Designing a minibinder against nitroimidazole reductase NimA

The target is nitroimidazole reductase NimA (pyridoxamine 5'-phosphate oxidase superfamily) from Jiangellaceae.

Target sequence: MDVDPRTGMTILDADTCWELLASADVVRLAVVAAGDLEIFPVNAVVDGHTLVFATGEGTKLAAVTIARDVVLEADGADAARGVAWSVVVKGRAERLERFADIYRAEELPLRSWTTHPKQWFVRVRPARITGRRFVSAAGRGRGRR

Starting binder sequence: MDEKKVEEIVKQLLEDNYIKLQLAVEKATGKKDFPFTKEERKALFDALKADDVEKLKEIIREKINQ

Predicted structure:
Amino acid sequence: MDVDPRTGMTILDADTCWELLASADVVRLAVVAAGDLEIFPVNAVVDGHTLVFATGEGTKLAAVTIARDVVLEADGADAARGVAWSVVVKGRAERLERFADIYRAEELPLRSWTTHPKQWFVRVRPARITGRRFVSAAGRGRGRR
Amino acid sequence: MDEKKVEEIVKQLLEDNYIKLQLAVEKATGKKDFPFTKEERKALFDALKADDVEKLKEIIREKINQ
């Protein structure tokens, strides 16, 4: 685990990446559908080493995440400490269809951006998780005195 | 008849595919936005775990006759 002294970047281990993902309020989901690159904000919840989100039936997000490879990204900052982070998950999104899986998903603290009466649940199973933490220029400057 | 509709819907429940269950209810009632409530889903889940087919039929019958 090396820190680049010019940038202050740290490569994060997987456990730290999952902790940071669990703290994120908004996750961005990127997907290629019909040759178009799409990006959507989702309120995903960490469930074990997967992510789950809800989406309304009939939305574009719902259609492109039934069974598809996706990339998720979350980031955050602590301006007081001069630290920022970014985590990327590459994985497969699949709509939950089994009754037991949906019942369990409904117990997760999920939100939908819409009030659509019929919700689908999507689980992303990761193939790869990577993350970085940065010490900003302001953070490095604070240590000089 | 209503009982044939109930039997068809219960069959989808026993196949453990909630998406198909929702479609079957829409077909049987003609209603486009007629989701099970959270309480109804809990009752279905409990009855399914108990392998209580008659309770499943009762719940579905009540739903489609709303």

Every structure and binding outcome described here is predicted by computation rather than measured.

What does Y18N, in the binder's second helix, do? It reduces predicted binding, so the starting design stays. A small amide replaces an aromatic ring, but neither design has a reliable placement on the target, so contacts cannot explain the loss.

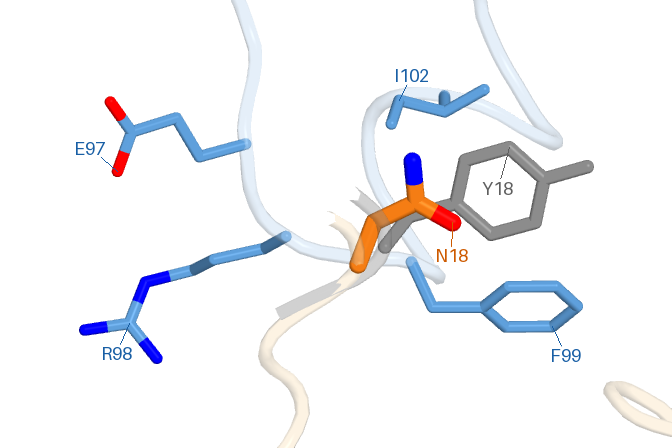
Y18N near target Glu97, Arg98, Phe99 and Ile102, with the old side chain gray, the new one orange and target residues blue. Only one of the repeated predictions is pictured each time, with dashes for its possible hydrogen bonds; only those that persist from model to model count as bonds in the text.

How does N17K+F45Y fare? It ranks worse than the start and is dropped. A binder loop gains a positive charge and the third helix gains a hydroxyl, but the pose remains uncertain and the cause is unknown.

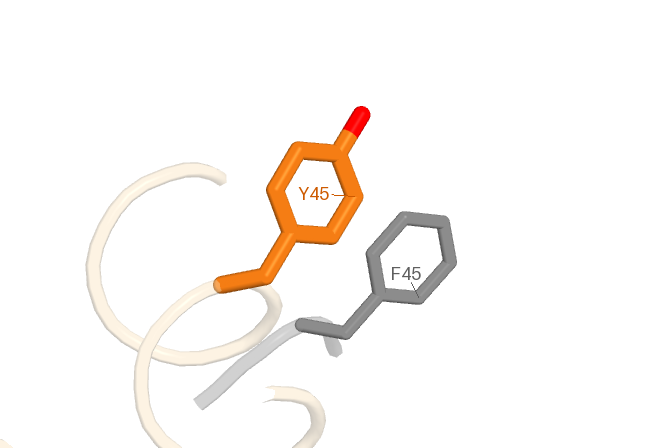
F45Y, with the old binder laid onto the new pose and no target residue close enough to draw.

What about Y18A+K42Y? This is a poorer predicted binder than the start. Removing a ring from the binder's second helix and adding one to its third still yields no dependable interface to interpret.

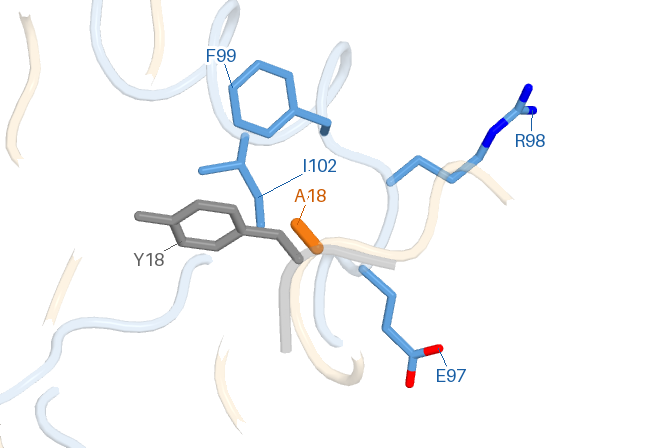
Y18A near target Glu97, Arg98, Phe99 and Ile102.

What happens with L13N+L23E? Predicted binding is improved, and this becomes the best design so far. Leucines in the binder's first and second helices turn polar, and the binder now takes a defined position. Neither new residue consistently touches the target, so the effect may be indirect, and neither mutation can be credited alone.

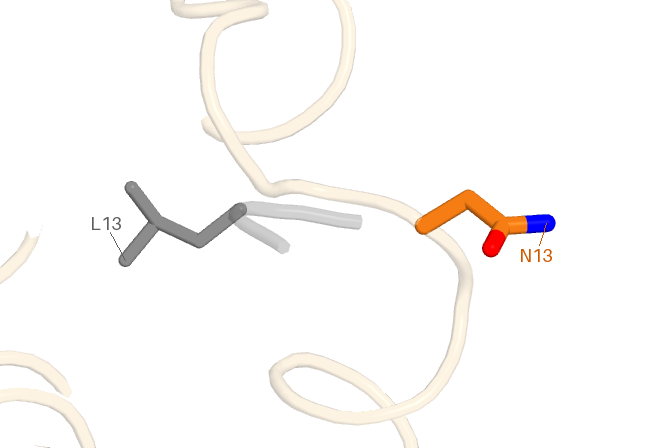
L13N, with the old binder laid onto the new pose and no target residue close enough to draw.

How does Y18E+K38R affect this new design? It ranks worse and is set aside. Binder Tyr18 lay against target Phe99 and Ile102, with a backbone hydrogen bond to target Glu97, while binder Lys38 in the third helix only grazed target Glu106. The pose becomes uncertain, plausibly because glutamate suits neither a hydrophobic patch nor an acidic neighbor, though K38R may contribute.

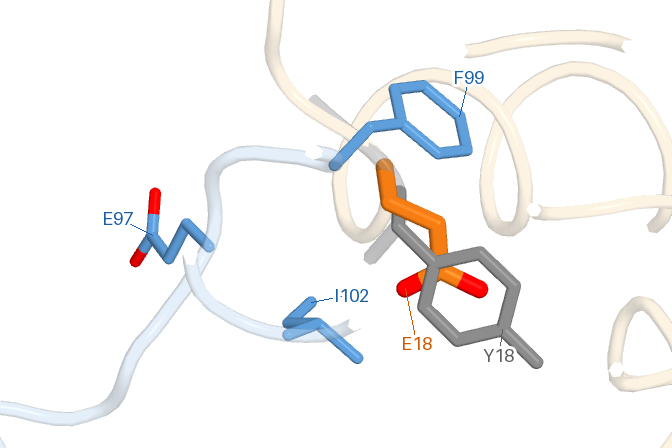
Y18E beside target Glu97, Phe99 and Ile102.

What comes of D16L+E26Y? Predicted binding is reduced, and neither mutation is kept. Asp16, in a binder loop, formed a salt bridge with target Arg98 and a hydrogen bond to the backbone of target Phe99. Glu26, in the binder's second helix, paired with target Lys118. Uncharged replacements cannot form these salt bridges, which may explain why the placement is no longer reliable.

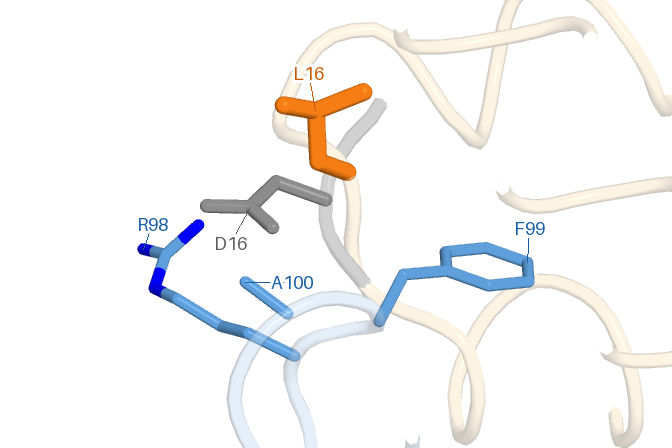
D16L beside target Arg98, Phe99 and Ala100.

Where does Y18M+I19F rank? About level with the best design so far, which stays. Binder Met18 preserves the tyrosine's contacts, suggesting that a flexible hydrophobic chain can stand in for the ring. Binder Phe19 rests against target Arg95 and Glu97, as isoleucine did, and also reaches target Trp120. Meanwhile, target Lys118 gains a salt bridge with binder Asp33 and loses contact with binder Gln22.

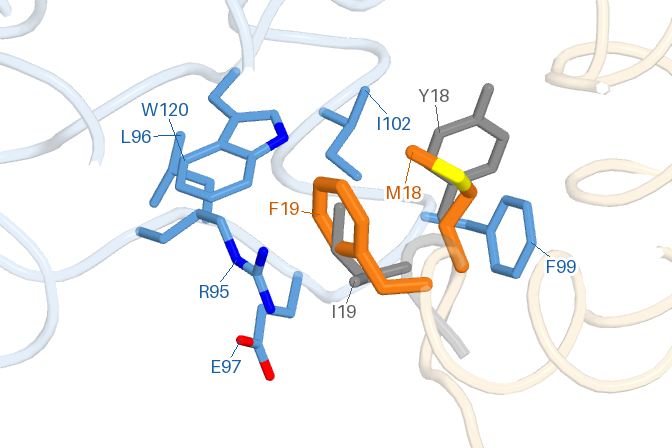
Y18M+I19F among target Arg95, Glu97, Phe99, Ile102 and Trp120.

What does F45L do? Predicted binding is essentially unchanged, and the step is not adopted. In the binder's third helix, leucine touches target Phe99, Ala100 and Tyr103 just as phenylalanine did, so this patch does not seem to require a ring.

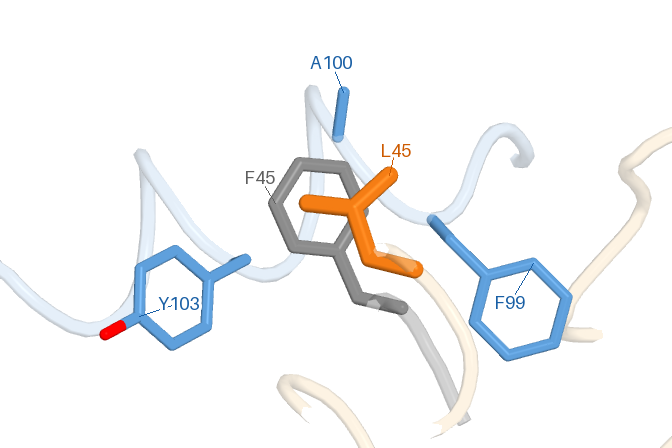
F45L beside target Phe99, Ala100 and Tyr103.

And E26Y+F45I? The pair makes a poorer predicted binder and is discarded. Binder position 26 gives up the charge that paired with target Lys118, and position 45 offers a beta-branched side chain to the patch around target Phe99. Either change could account for the now uncertain pose.

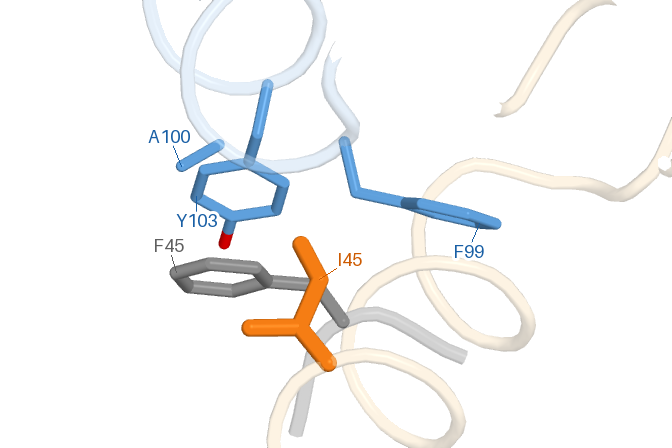
F45I beside target Phe99, Ala100 and Tyr103.

How does D33E+R41Y compare? It ranks far worse and is dropped. Asp33, in a binder loop, touched target Pro117, and Arg41, in the binder's third helix, formed a salt bridge with target Glu106. No reliable pose remains. Losing that charge pair seems more disruptive than lengthening an acid, but this step does not separate the two.

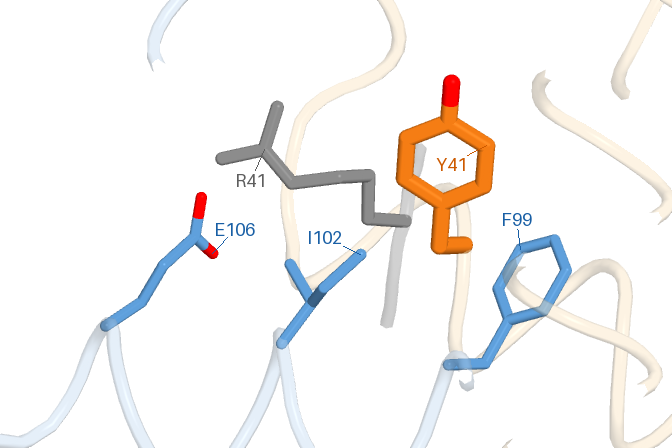
R41Y laid onto the earlier design's pose, near target Phe99, Ile102 and Glu106.

What follows from D16F+I19A? Predicted binding is greatly reduced, so both are left behind. Phenylalanine cannot reproduce binder Asp16's polar bonds to target Arg98 and Phe99, and alanine offers less surface than binder Ile19 did to target Arg95 and Glu97. Either loss may be what unsettles the pose.

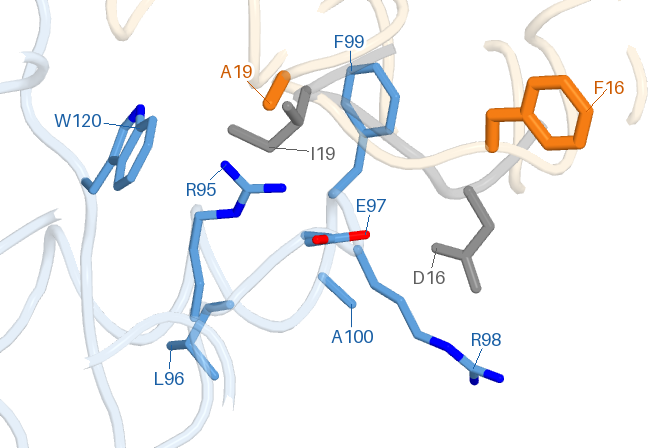
D16F+I19A laid onto the earlier design's pose, near target Arg95, Glu97, Arg98 and Phe99.

What is the effect of N13V? It ranks better and becomes the best design so far. Asn13, in the binder's first helix, had no consistent contact with the target, whereas valine sits against target Phe99. The gain belongs to this single mutation and probably comes from the added hydrophobic contact. Hydrophobicity alone may not suffice, since the starting design, with leucine at both 13 and 23, had no clear pose.

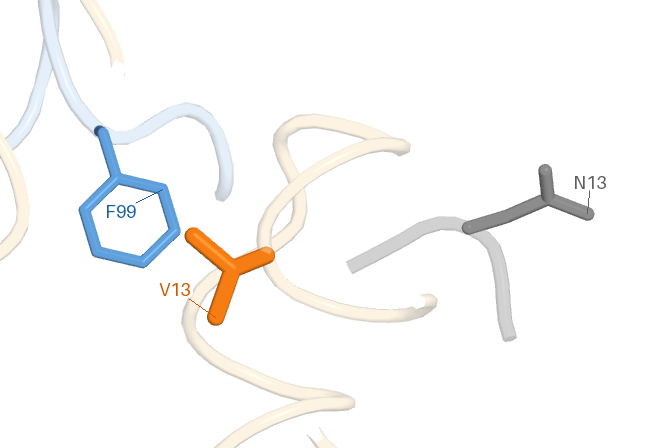
N13V beside target Phe99, with the old binder laid onto the new pose.

How does D16A+K42F fare? It is a much poorer predicted binder and is not kept. Alanine removes the binder carboxylate that engaged target Arg98 and the Phe99 backbone. Binder Lys42 lay against target Tyr103 and hydrogen-bonded to it, a bond that a phenylalanine side chain cannot make. Both losses may contribute to the unreliable placement.

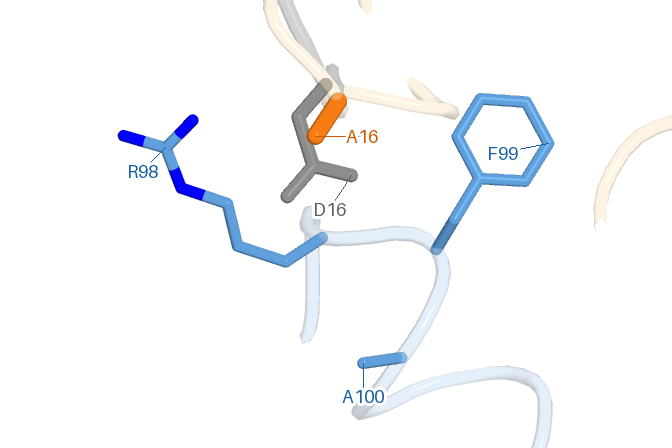
D16A beside target Arg98, Phe99 and Ala100.

What happens with F45L+L56M? Predicted binding is greatly improved, making this the best design so far. In the preceding best, binder Phe45 touched target Phe99 and Ala100; leucine also reaches target Tyr103. Binder Lys38 now meets that tyrosine too, although binder Asp16 loses its salt bridge with target Arg98. Position 56, in the binder's fourth helix, has no lasting target contact before or after. Because F45L alone was neutral earlier, the gain may depend on binder Met56, on the Val13 now present, or on their combination with leucine.

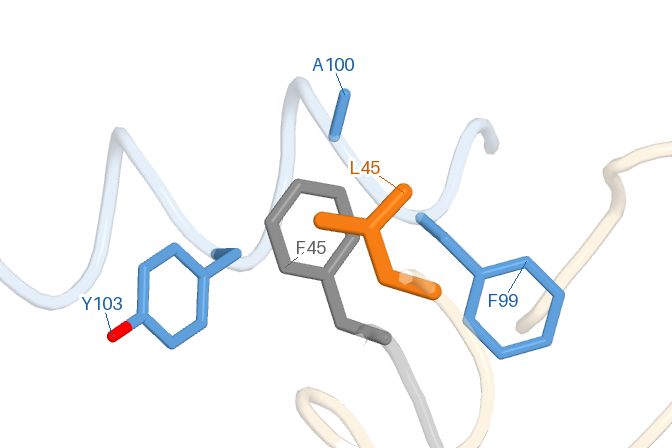
F45L beside target Phe99, Ala100 and Tyr103.

What does D16E do? It ranks far worse, and aspartate stays. Binder Asp16 rested against target Arg98 and hydrogen-bonded to the backbone of target Phe99. Glutamate carries the same charge, yet the pose becomes uncertain, suggesting that one extra methylene puts the carboxylate out of position for the backbone bond.

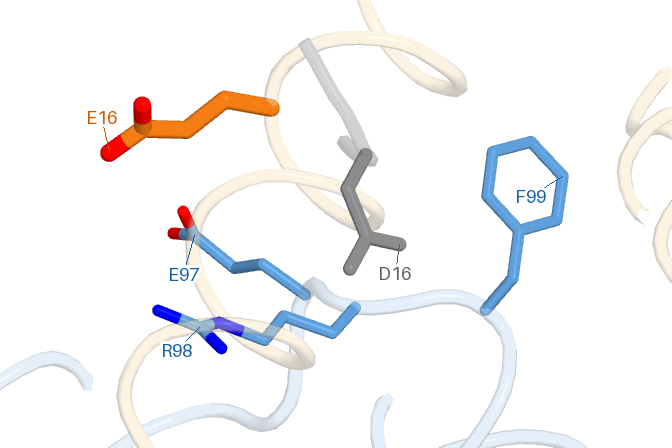
D16E laid onto the earlier design's pose, near target Glu97, Arg98 and Phe99.

And D16E+E26Q? Predicted binding is sharply reduced, and the pair is dropped. Besides lengthening binder Asp16, it neutralizes binder Glu26, the partner of target Lys118, and no clear pose survives. D16E alone was already very costly, so this step says little about glutamine.

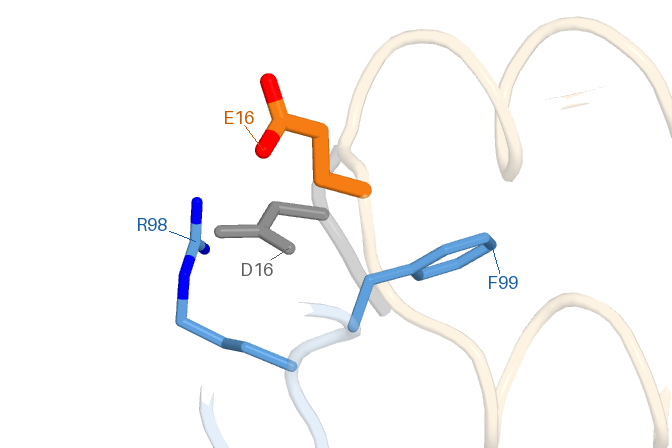
D16E beside target Arg98 and Phe99.

Where does F34H+L44M rank? Better than the best design so far, so both mutations are kept. Position 34, in a binder loop, has no consistent target contact with either side chain, while position 44 in the third helix touches target Phe99 as both leucine and methionine. Methionine may fit the ring more easily, but the contacts neither explain the gain nor assign it to one mutation.

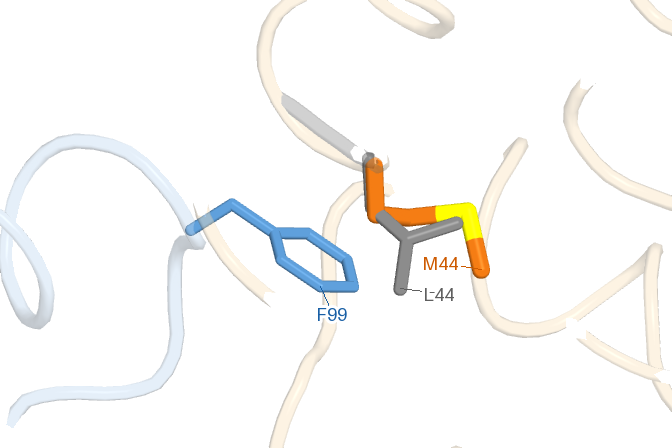
L44M beside target Phe99.

That design is the best overall. It carries L13V+L23E+F34H+L44M+F45L+L56M, ranks far better than the start and has a confidently predicted interface.

Final binder sequence: MDEKKVEEIVKQVLEDNYIKLQEAVEKATGKKDHPFTKEERKAMLDALKADDVEKMKEIIREKINQ

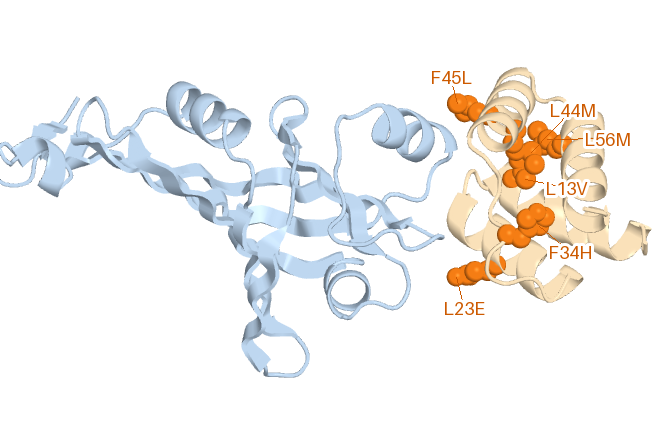
The final complex, with the target pale blue, the binder pale orange and side chains that differ from the start as orange spheres.

The predictions favor a binder that surrounds target Phe99 with hydrophobic side chains, here Val13, Tyr18, Leu21, Met44 and Leu45. Binder position 18 also covers target Ile102 and bonds through its backbone to target Glu97; tyrosine suits it, and methionine is tolerated alongside I19F. Binder Lys38, Lys42 and Leu45 extend the packing to target Tyr103, while binder Ile19 lies along target Arg95 and Glu97.

Around this patch, the predictions favor well-placed charges. The clearest case is binder Asp16, which bonds to the backbone of target Phe99 and, in the final design, again pairs with target Arg98. An acid at binder position 26 faces target Lys118 and an arginine at 41 faces target Glu106, though the ranking evidence for both comes only from paired mutations. The binder changes to avoid, on these predictions, are replacing Asp16 even with glutamate, putting a small or acidic residue at 18, and trading the charges at 26 or 41 for aromatic rings.